Researcher: The target is a DUF1871 domain-containing protein from Brevibacillus, and the binder is an antibody Fv, numbered sequentially along each chain.

Target: MIYAKVKSIIDRWDPIGLVGIDPEHDHYRIEINEIIKLLQSNYSTPEELAKHVESIFIEYFDDEIYNRPFAECLDVARILFTIDCD

Starting design: VH: QVQLVESGGGVVRPGRSLRLSCAASGFTFSSYRMNWVRQAPGKGLEWVAYIGNRGSRIYYRDSVKGRFTISRDDSKNTLYLQMNSLRTEDTAVYYCARGGKKSPDDPDSGREFDVWGLGTTVTVSS VL: DIVMTQSPLSLSVTPGEPASISCRSSQSVLDLGEVPYVDWYLQKPGHSPQLLIYLDSNRFSGVPDRFSGSGSGTEYTLKISRVEAEDVGVYYCMQYLNDEYTFGQGTKLEIK

Backbone model:
Amino acid sequence: MIYAKVKSIIDRWDPIGLVGIDPEHDHYRIEINEIIKLLQSNYSTPEELAKHVESIFIEYFDDEIYNRPFAECLDVARILFTIDCD
Amino acid sequence: QVQLVESGGGVVRPGRSLRLSCAASGFTFSSYRMNWVRQAPGKGLEWVAYIGNRGSRIYYRDSVKGRFTISRDDSKNTLYLQMNSLRTEDTAVYYCARGGKKSPDDPDSGREFDVWGLGTTVTVSS
Amino acid sequence: DIVMTQSPLSLSVTPGEPASISCRSSQSVLDLGEVPYVDWYLQKPGHSPQLLIYLDSNRFSGVPDRFSGSGSGTEYTLKISRVEAEDVGVYYCMQYLNDEYTFGQGTKLEIK
């Protein structure tokens, strides 16, 4: 349910290009699970959420590999912010 | 060649402090998550502490929280464990261990402890 | 919170024979995508531990294909299809689902 919704968003974004190379694998599984944990927290703004999402990708890929502009992450976070986790 | 070498172990009395170091070589240290794992004599493995590659995400096992501090100095390629208020239960060989890094060449990475150090021995006794 | 219980704790195997080590968690270690956060490690006598299997079933680089992992929910198994003398040591399962990593107590594998 929520995993499939977040996976759809993250895979479409594909910030590392992994889905574009090999669309059959669940490349962002760890990051998706961390994002779901974030969505279960109470954030006041999409900007706050975006900072944490960016931090997740940097933690696992480092900033030499994950180097997307913050505005791109913020657009994704705005979509994520609309997901109802209640 | 990827290598982790611990140092700073010794024999101390309860209540004292020690600082462990782990010197890293053969990889870009600042890109990797790092851990301390310990092993008491004749016992199994026990995770102690975690630090993220940016130093912002830090976790401890409950039994060391408040007494131990994990840190890193990326300019020296060195991981640290400051151990205060040592107890006899802290007697162990202490390993540093590298957390895996994801990349386009290894996209299934999420593995913990893919490289281990040689270990340094801490003995806490009266 | 999550306790990992291994069985057997000790195992003697004739070379060339299969071996199986199980690990039970006190609660599910599946993430929401139903992937188990379980690794297997080997510590050979006098050596540091080494990673064998990560995320239940993935062999780490350089690990022979006679090692395999499987499981779901609370039950996980490491299998060695044909035990060799170099496989001697202590095997640990480890879970890392909840920001706290826990190892099983270890299984000592010996050659008969």

What is the site like?

Modeller: It spans helices and loops, mixing acidic target residues such as E31, E59 and D62 with basic R29 and K37 and aromatic Y3, Y60 and F61. Every structure and outcome here is computed, not measured.

Researcher: Is binding lost with light-chain L32I+V35D?

Modeller: Yes, predicted binding declines. Light-chain L32 rests against target Y3 and I36, and V35 against target R29. Aspartate might seem suited to arginine, but this variant cannot be placed reliably, so either edit could be responsible.

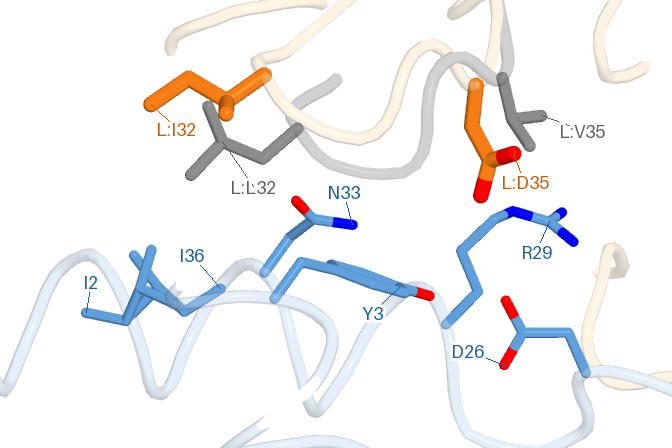
Light-chain L32I+V35D near target Y3, R29 and I36, with old side chains gray, new ones orange and target residues blue. These views use one predicted model apiece and draw its polar contacts as dashes; a bond that most other predictions lack is treated as absent in the text.

Researcher: Is heavy-chain R33K+Y50R worse than the best design so far?

Modeller: Yes, it is predicted to be worse. Heavy-chain R33 lies against target E59 and Y60, while Y50 hydrogen-bonds to that glutamate. Despite extra positive charge near an acid, no dependable pose emerges.

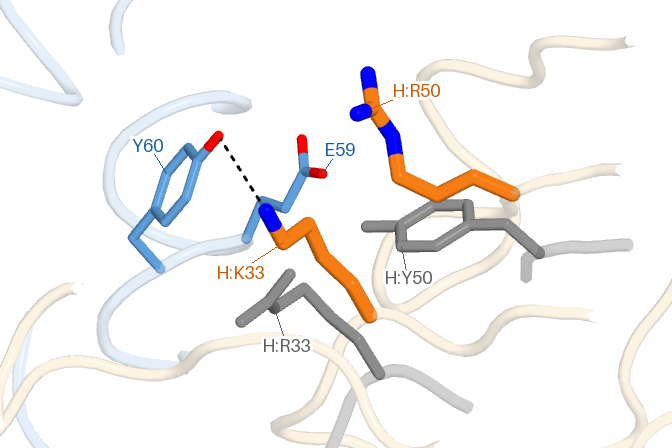
Heavy-chain R33K+Y50R beside target E59 and Y60.

Researcher: Can I use light-chain D31R without losing binding?

Modeller: No, binding is expected to drop. The aspartate hydrogen-bonds to target N33. Long, positive arginine may not fit there, though its placement is uncertain.

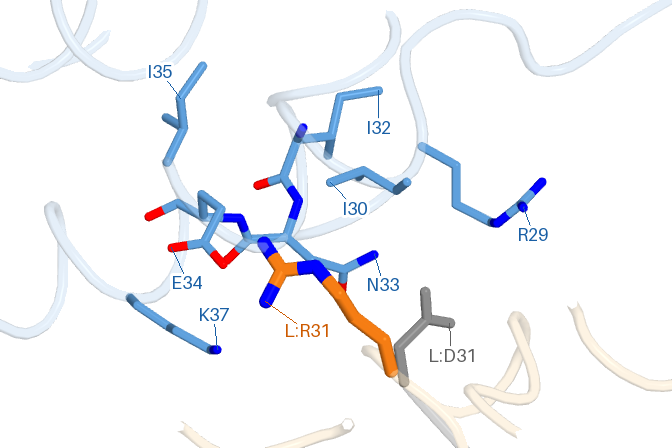
Light-chain D31R near target N33, E34 and K37.

Researcher: Where does heavy-chain R33W land relative to the best design so far?

Modeller: Above it in the predictions, so it is kept. Tryptophan preserves the packing against target E59 and Y60 and adds a hydrogen bond to the E59 backbone. Its broad ring and NH donor plausibly outweigh the loss of two links, heavy-chain Y50 to target E59 and light-chain D99 to target K37. D99 also stops crowding the like-charged target E34.

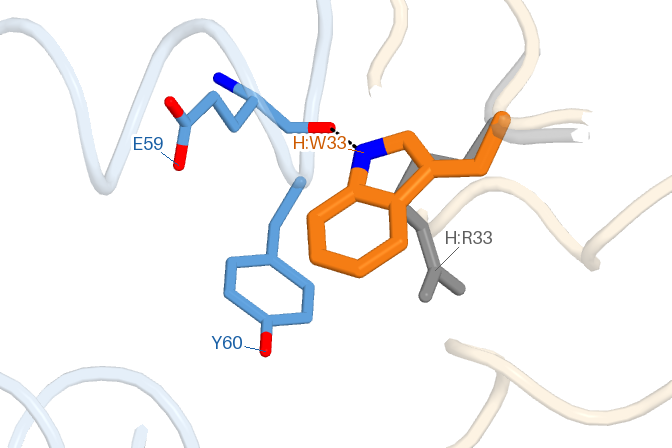
Heavy-chain R33W beside target E59 and Y60.

Researcher: What does heavy-chain S56N + light-chain N98V do to affinity?

Modeller: It reduces predicted affinity. The original residues only graze target E59 and K37, respectively, and the variant's pose is unresolved, so the contacts offer no explanation.

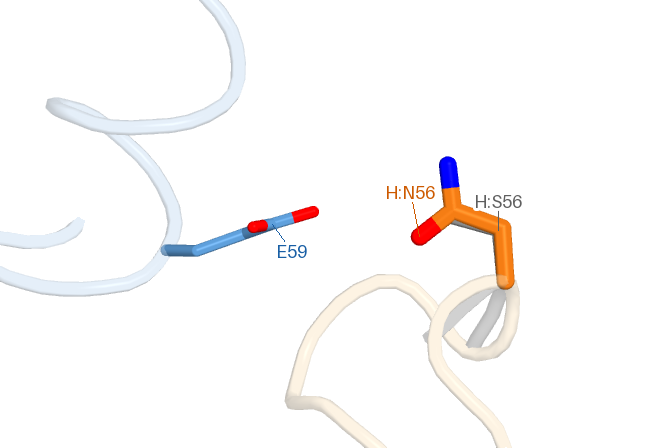
Heavy-chain S56N near target E59.

Researcher: Is binding lost with heavy-chain G100A + light-chain E34I?

Modeller: No, predicted binding rises greatly, and both edits carry forward. Light-chain E34 has no stable contact, whereas isoleucine settles against target N33 and I36, suggesting that this helix surface suits a nonpolar side chain. Heavy-chain position 100 makes no lasting contact either way, but neighbouring K101 gains a salt bridge to target D62. The light-chain loop also gains contacts with target Y3 and Q40, while some heavy-chain contacts disappear. Neither edit can be credited alone.

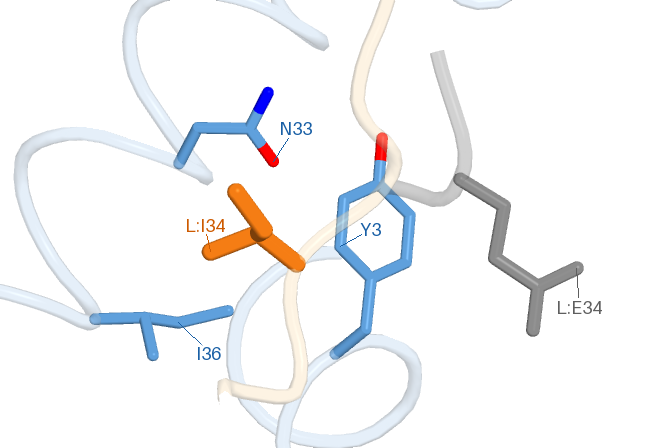
Light-chain E34I with target Y3, N33 and I36.

Researcher: Is heavy-chain R111T + light-chain D99Q worse than the best design so far?

Modeller: Yes, it is predicted to be far worse, with no trustworthy pose. Heavy-chain R111 hydrogen-bonds to the target E59 backbone and leans on Y60, while light-chain D99 again pairs with target K37 in the best design so far. Threonine probably lacks the reach, and glutamine lacks the charge.

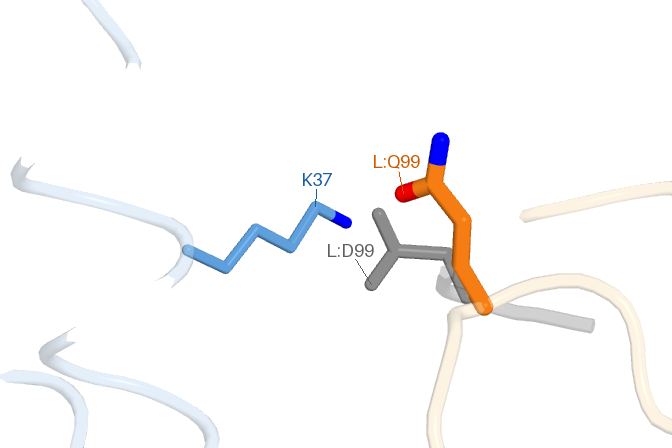
Light-chain D99Q near target K37.

Researcher: Can I use heavy-chain K101H + light-chain P36R without losing binding?

Modeller: No, expect a steep drop. Heavy-chain K101 forms a salt bridge with target D62, while the shorter, mostly neutral histidine merely brushes target Y60. Light-chain position 36 only skims target R29 before and after, and the light-chain L32 backbone loses its hydrogen bond to target Q40. The missing salt bridge is a plausible contributor.

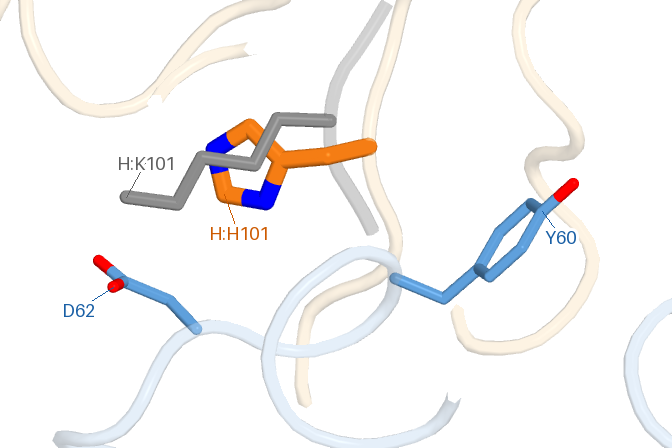
Heavy-chain K101H with target Y60 and D62.

Researcher: Where does heavy-chain R111H land?

Modeller: Far below the best design so far in predicted binding. Its pose is uncertain, but this lone edit suggests that arginine's reach to the target E59 backbone and Y60 matters.

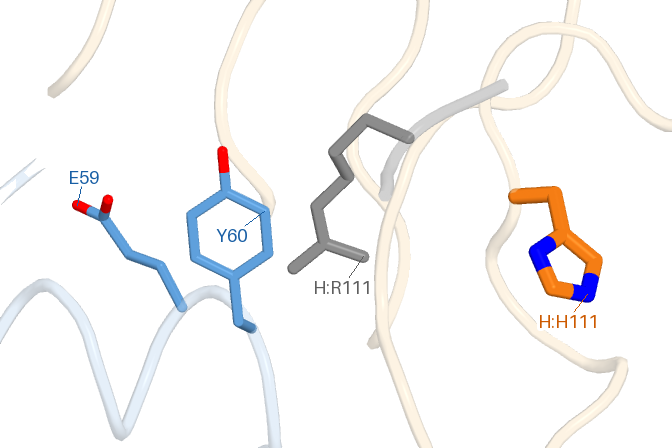
Heavy-chain R111H near target E59 and Y60.

Researcher: What does heavy-chain W33R do to affinity?

Modeller: It sharply reduces modelled affinity. Tryptophan sits against target E59, whereas the restored arginine meets target I30 in a different binding pose. The ring may help set the antibody's orientation.

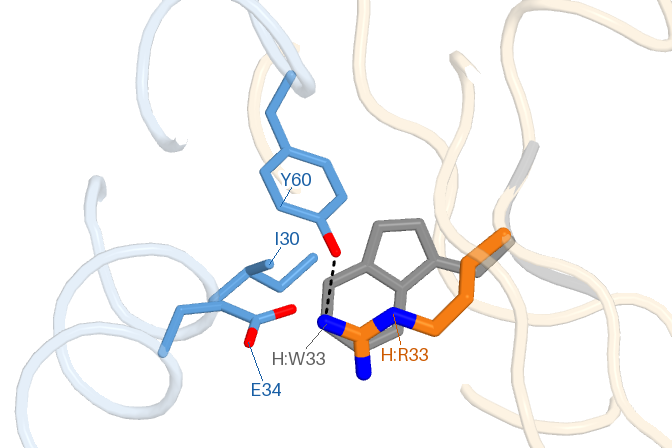
Heavy-chain W33R with target I30, E34 and Y60.

Researcher: Is binding lost with heavy-chain W33R+R111L?

Modeller: Yes, predicted binding falls steeply, and no clear pose forms. Both original residues contact target E59, and leucine's side chain cannot replace arginine's hydrogen bond. W33R is already damaging alone, so leucine's share is unknown.

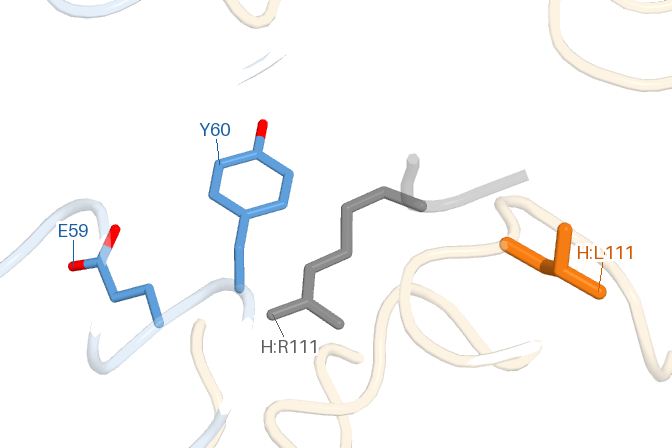
Heavy-chain R111L near target E59 and Y60.

Researcher: Is light-chain D99E worse than the best design so far?

Modeller: Yes, far worse by prediction. The aspartate pairs with target K37 while lying close to acidic target E34. A longer acid might upset that balance, but there is no reliable pose to confirm it.

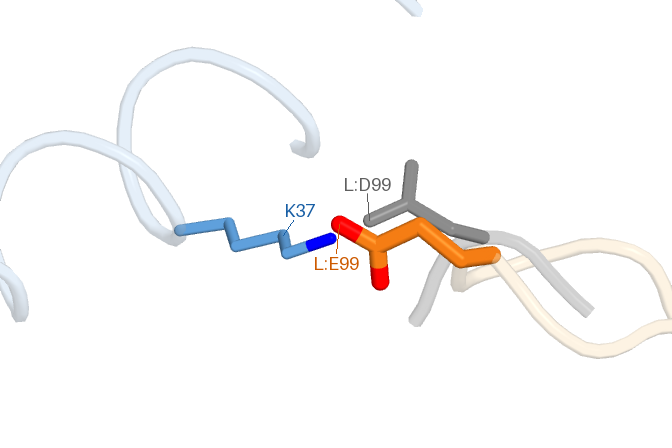
Light-chain D99E near target K37.

Researcher: Can I use heavy-chain P104L+P107Y without losing binding?

Modeller: Yes, binding is expected to improve, and both edits stay. In this third heavy-chain binding loop, leucine keeps the contact that P104 makes with target I65. P107 touches target L18, while tyrosine spreads across target I16, L18, F61 and I65. Fuller coverage of that hydrophobic patch is a likely reason, although the edits are not separated.

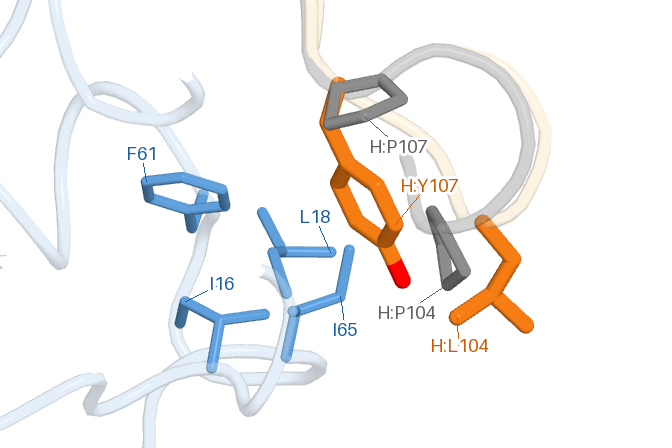
Heavy-chain P104L+P107Y with target I16, L18, F61 and I65.

Researcher: Where does light-chain L55N+Y96E land?

Modeller: Below the best design so far, as modelled. Light-chain position 55 trades packing against target I30 for a hydrogen bond to target R29, which loses its bonds to the light-chain V35 and P36 backbone. Light-chain Y96 hardly contacts the target, but glutamate puts a like charge near target E34. These costs seem to outweigh a salt bridge gained between that residue and heavy-chain R57.

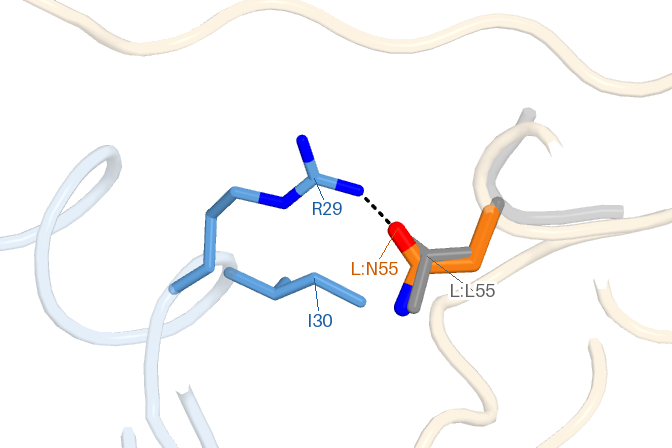
Light-chain L55N beside target R29 and I30.

Researcher: What does light-chain D56Q+D99K do to affinity?

Modeller: It greatly reduces predicted affinity. These aspartates form salt bridges with target R29 and K37, respectively. Neutralising one and reversing the other probably breaks both pairings, though the new contacts are unresolved.

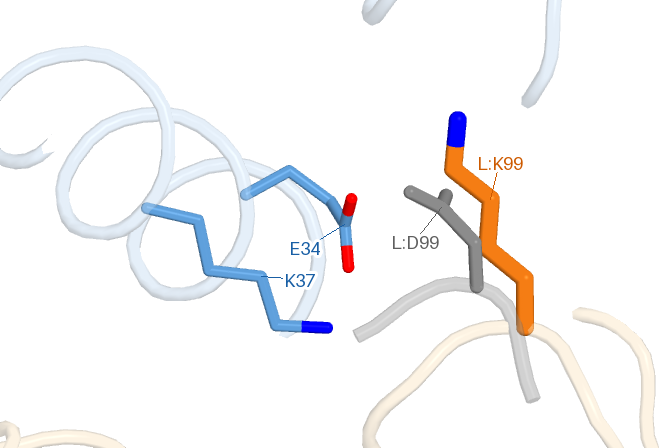
Light-chain D99K near target E34 and K37.

Researcher: Is binding lost with light-chain V35W?

Modeller: Yes, computed binding declines sharply. Like valine, tryptophan lies against target Y3 and R29 and keeps a backbone hydrogen bond to N33. However, its backbone bond to target R29 disappears, as does the salt bridge from light-chain D99 to target K37. The bulk may displace the loop.

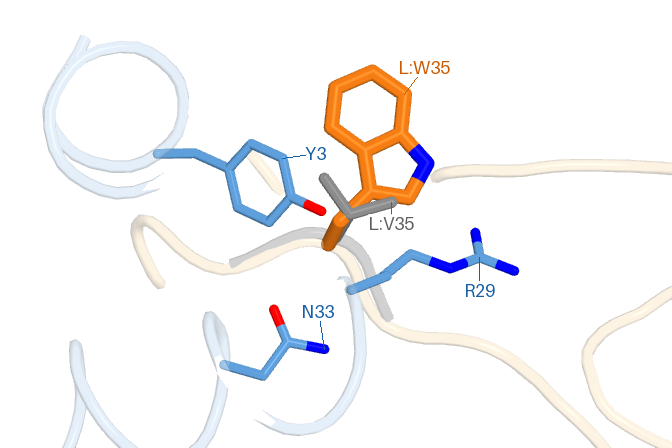
Light-chain V35W with target Y3, R29 and N33.

Researcher: Which design is best overall?

Modeller: The one carrying heavy-chain R33W+G100A+P104L+P107Y and light-chain E34I. It is predicted to bind far better than the start, with a confidently modelled interface.

Final design: VH: QVQLVESGGGVVRPGRSLRLSCAASGFTFSSYWMNWVRQAPGKGLEWVAYIGNRGSRIYYRDSVKGRFTISRDDSKNTLYLQMNSLRTEDTAVYYCARGAKKSLDDYDSGREFDVWGLGTTVTVSS VL: DIVMTQSPLSLSVTPGEPASISCRSSQSVLDLGIVPYVDWYLQKPGHSPQLLIYLDSNRFSGVPDRFSGSGSGTEYTLKISRVEAEDVGVYYCMQYLNDEYTFGQGTKLEIK

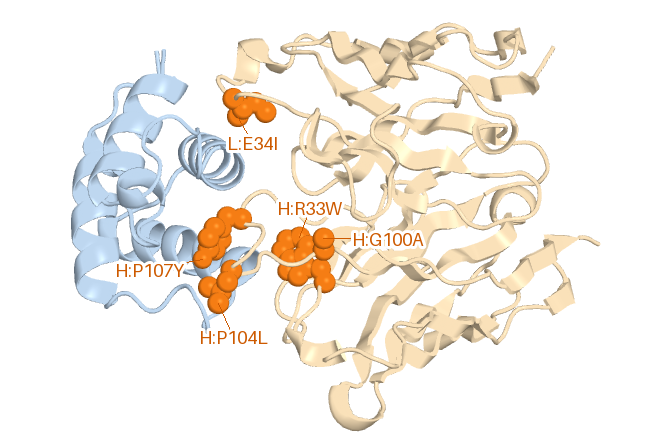
The whole final complex, with the target pale blue, the binder pale orange and side chains that differ from the start as orange spheres.

Researcher: What does this target want from a binder?

Modeller: The predictions favor nonpolar packing alongside well-placed charges. For packing, that means heavy-chain W33 against target E59, heavy-chain L104 and Y107 on the patch around target I65, and light-chain I34 and L55 against target I36 and I30, respectively.

They favor long, basic heavy-chain residues facing the target's acids: R54 and K101 at D62, R57 at E59, K102 at E31, and R111 at the E59 backbone. On the light chain, they favor aspartates at 56 and 99, opposite target R29 and K37, and a compact valine at 35.

They argue against shortening heavy-chain R111, restoring arginine at heavy-chain 33, or placing arginine at light-chain 31 or tryptophan at light-chain 35. Matching charge alone appears insufficient, since even glutamate at light-chain 99 carries a large predicted cost.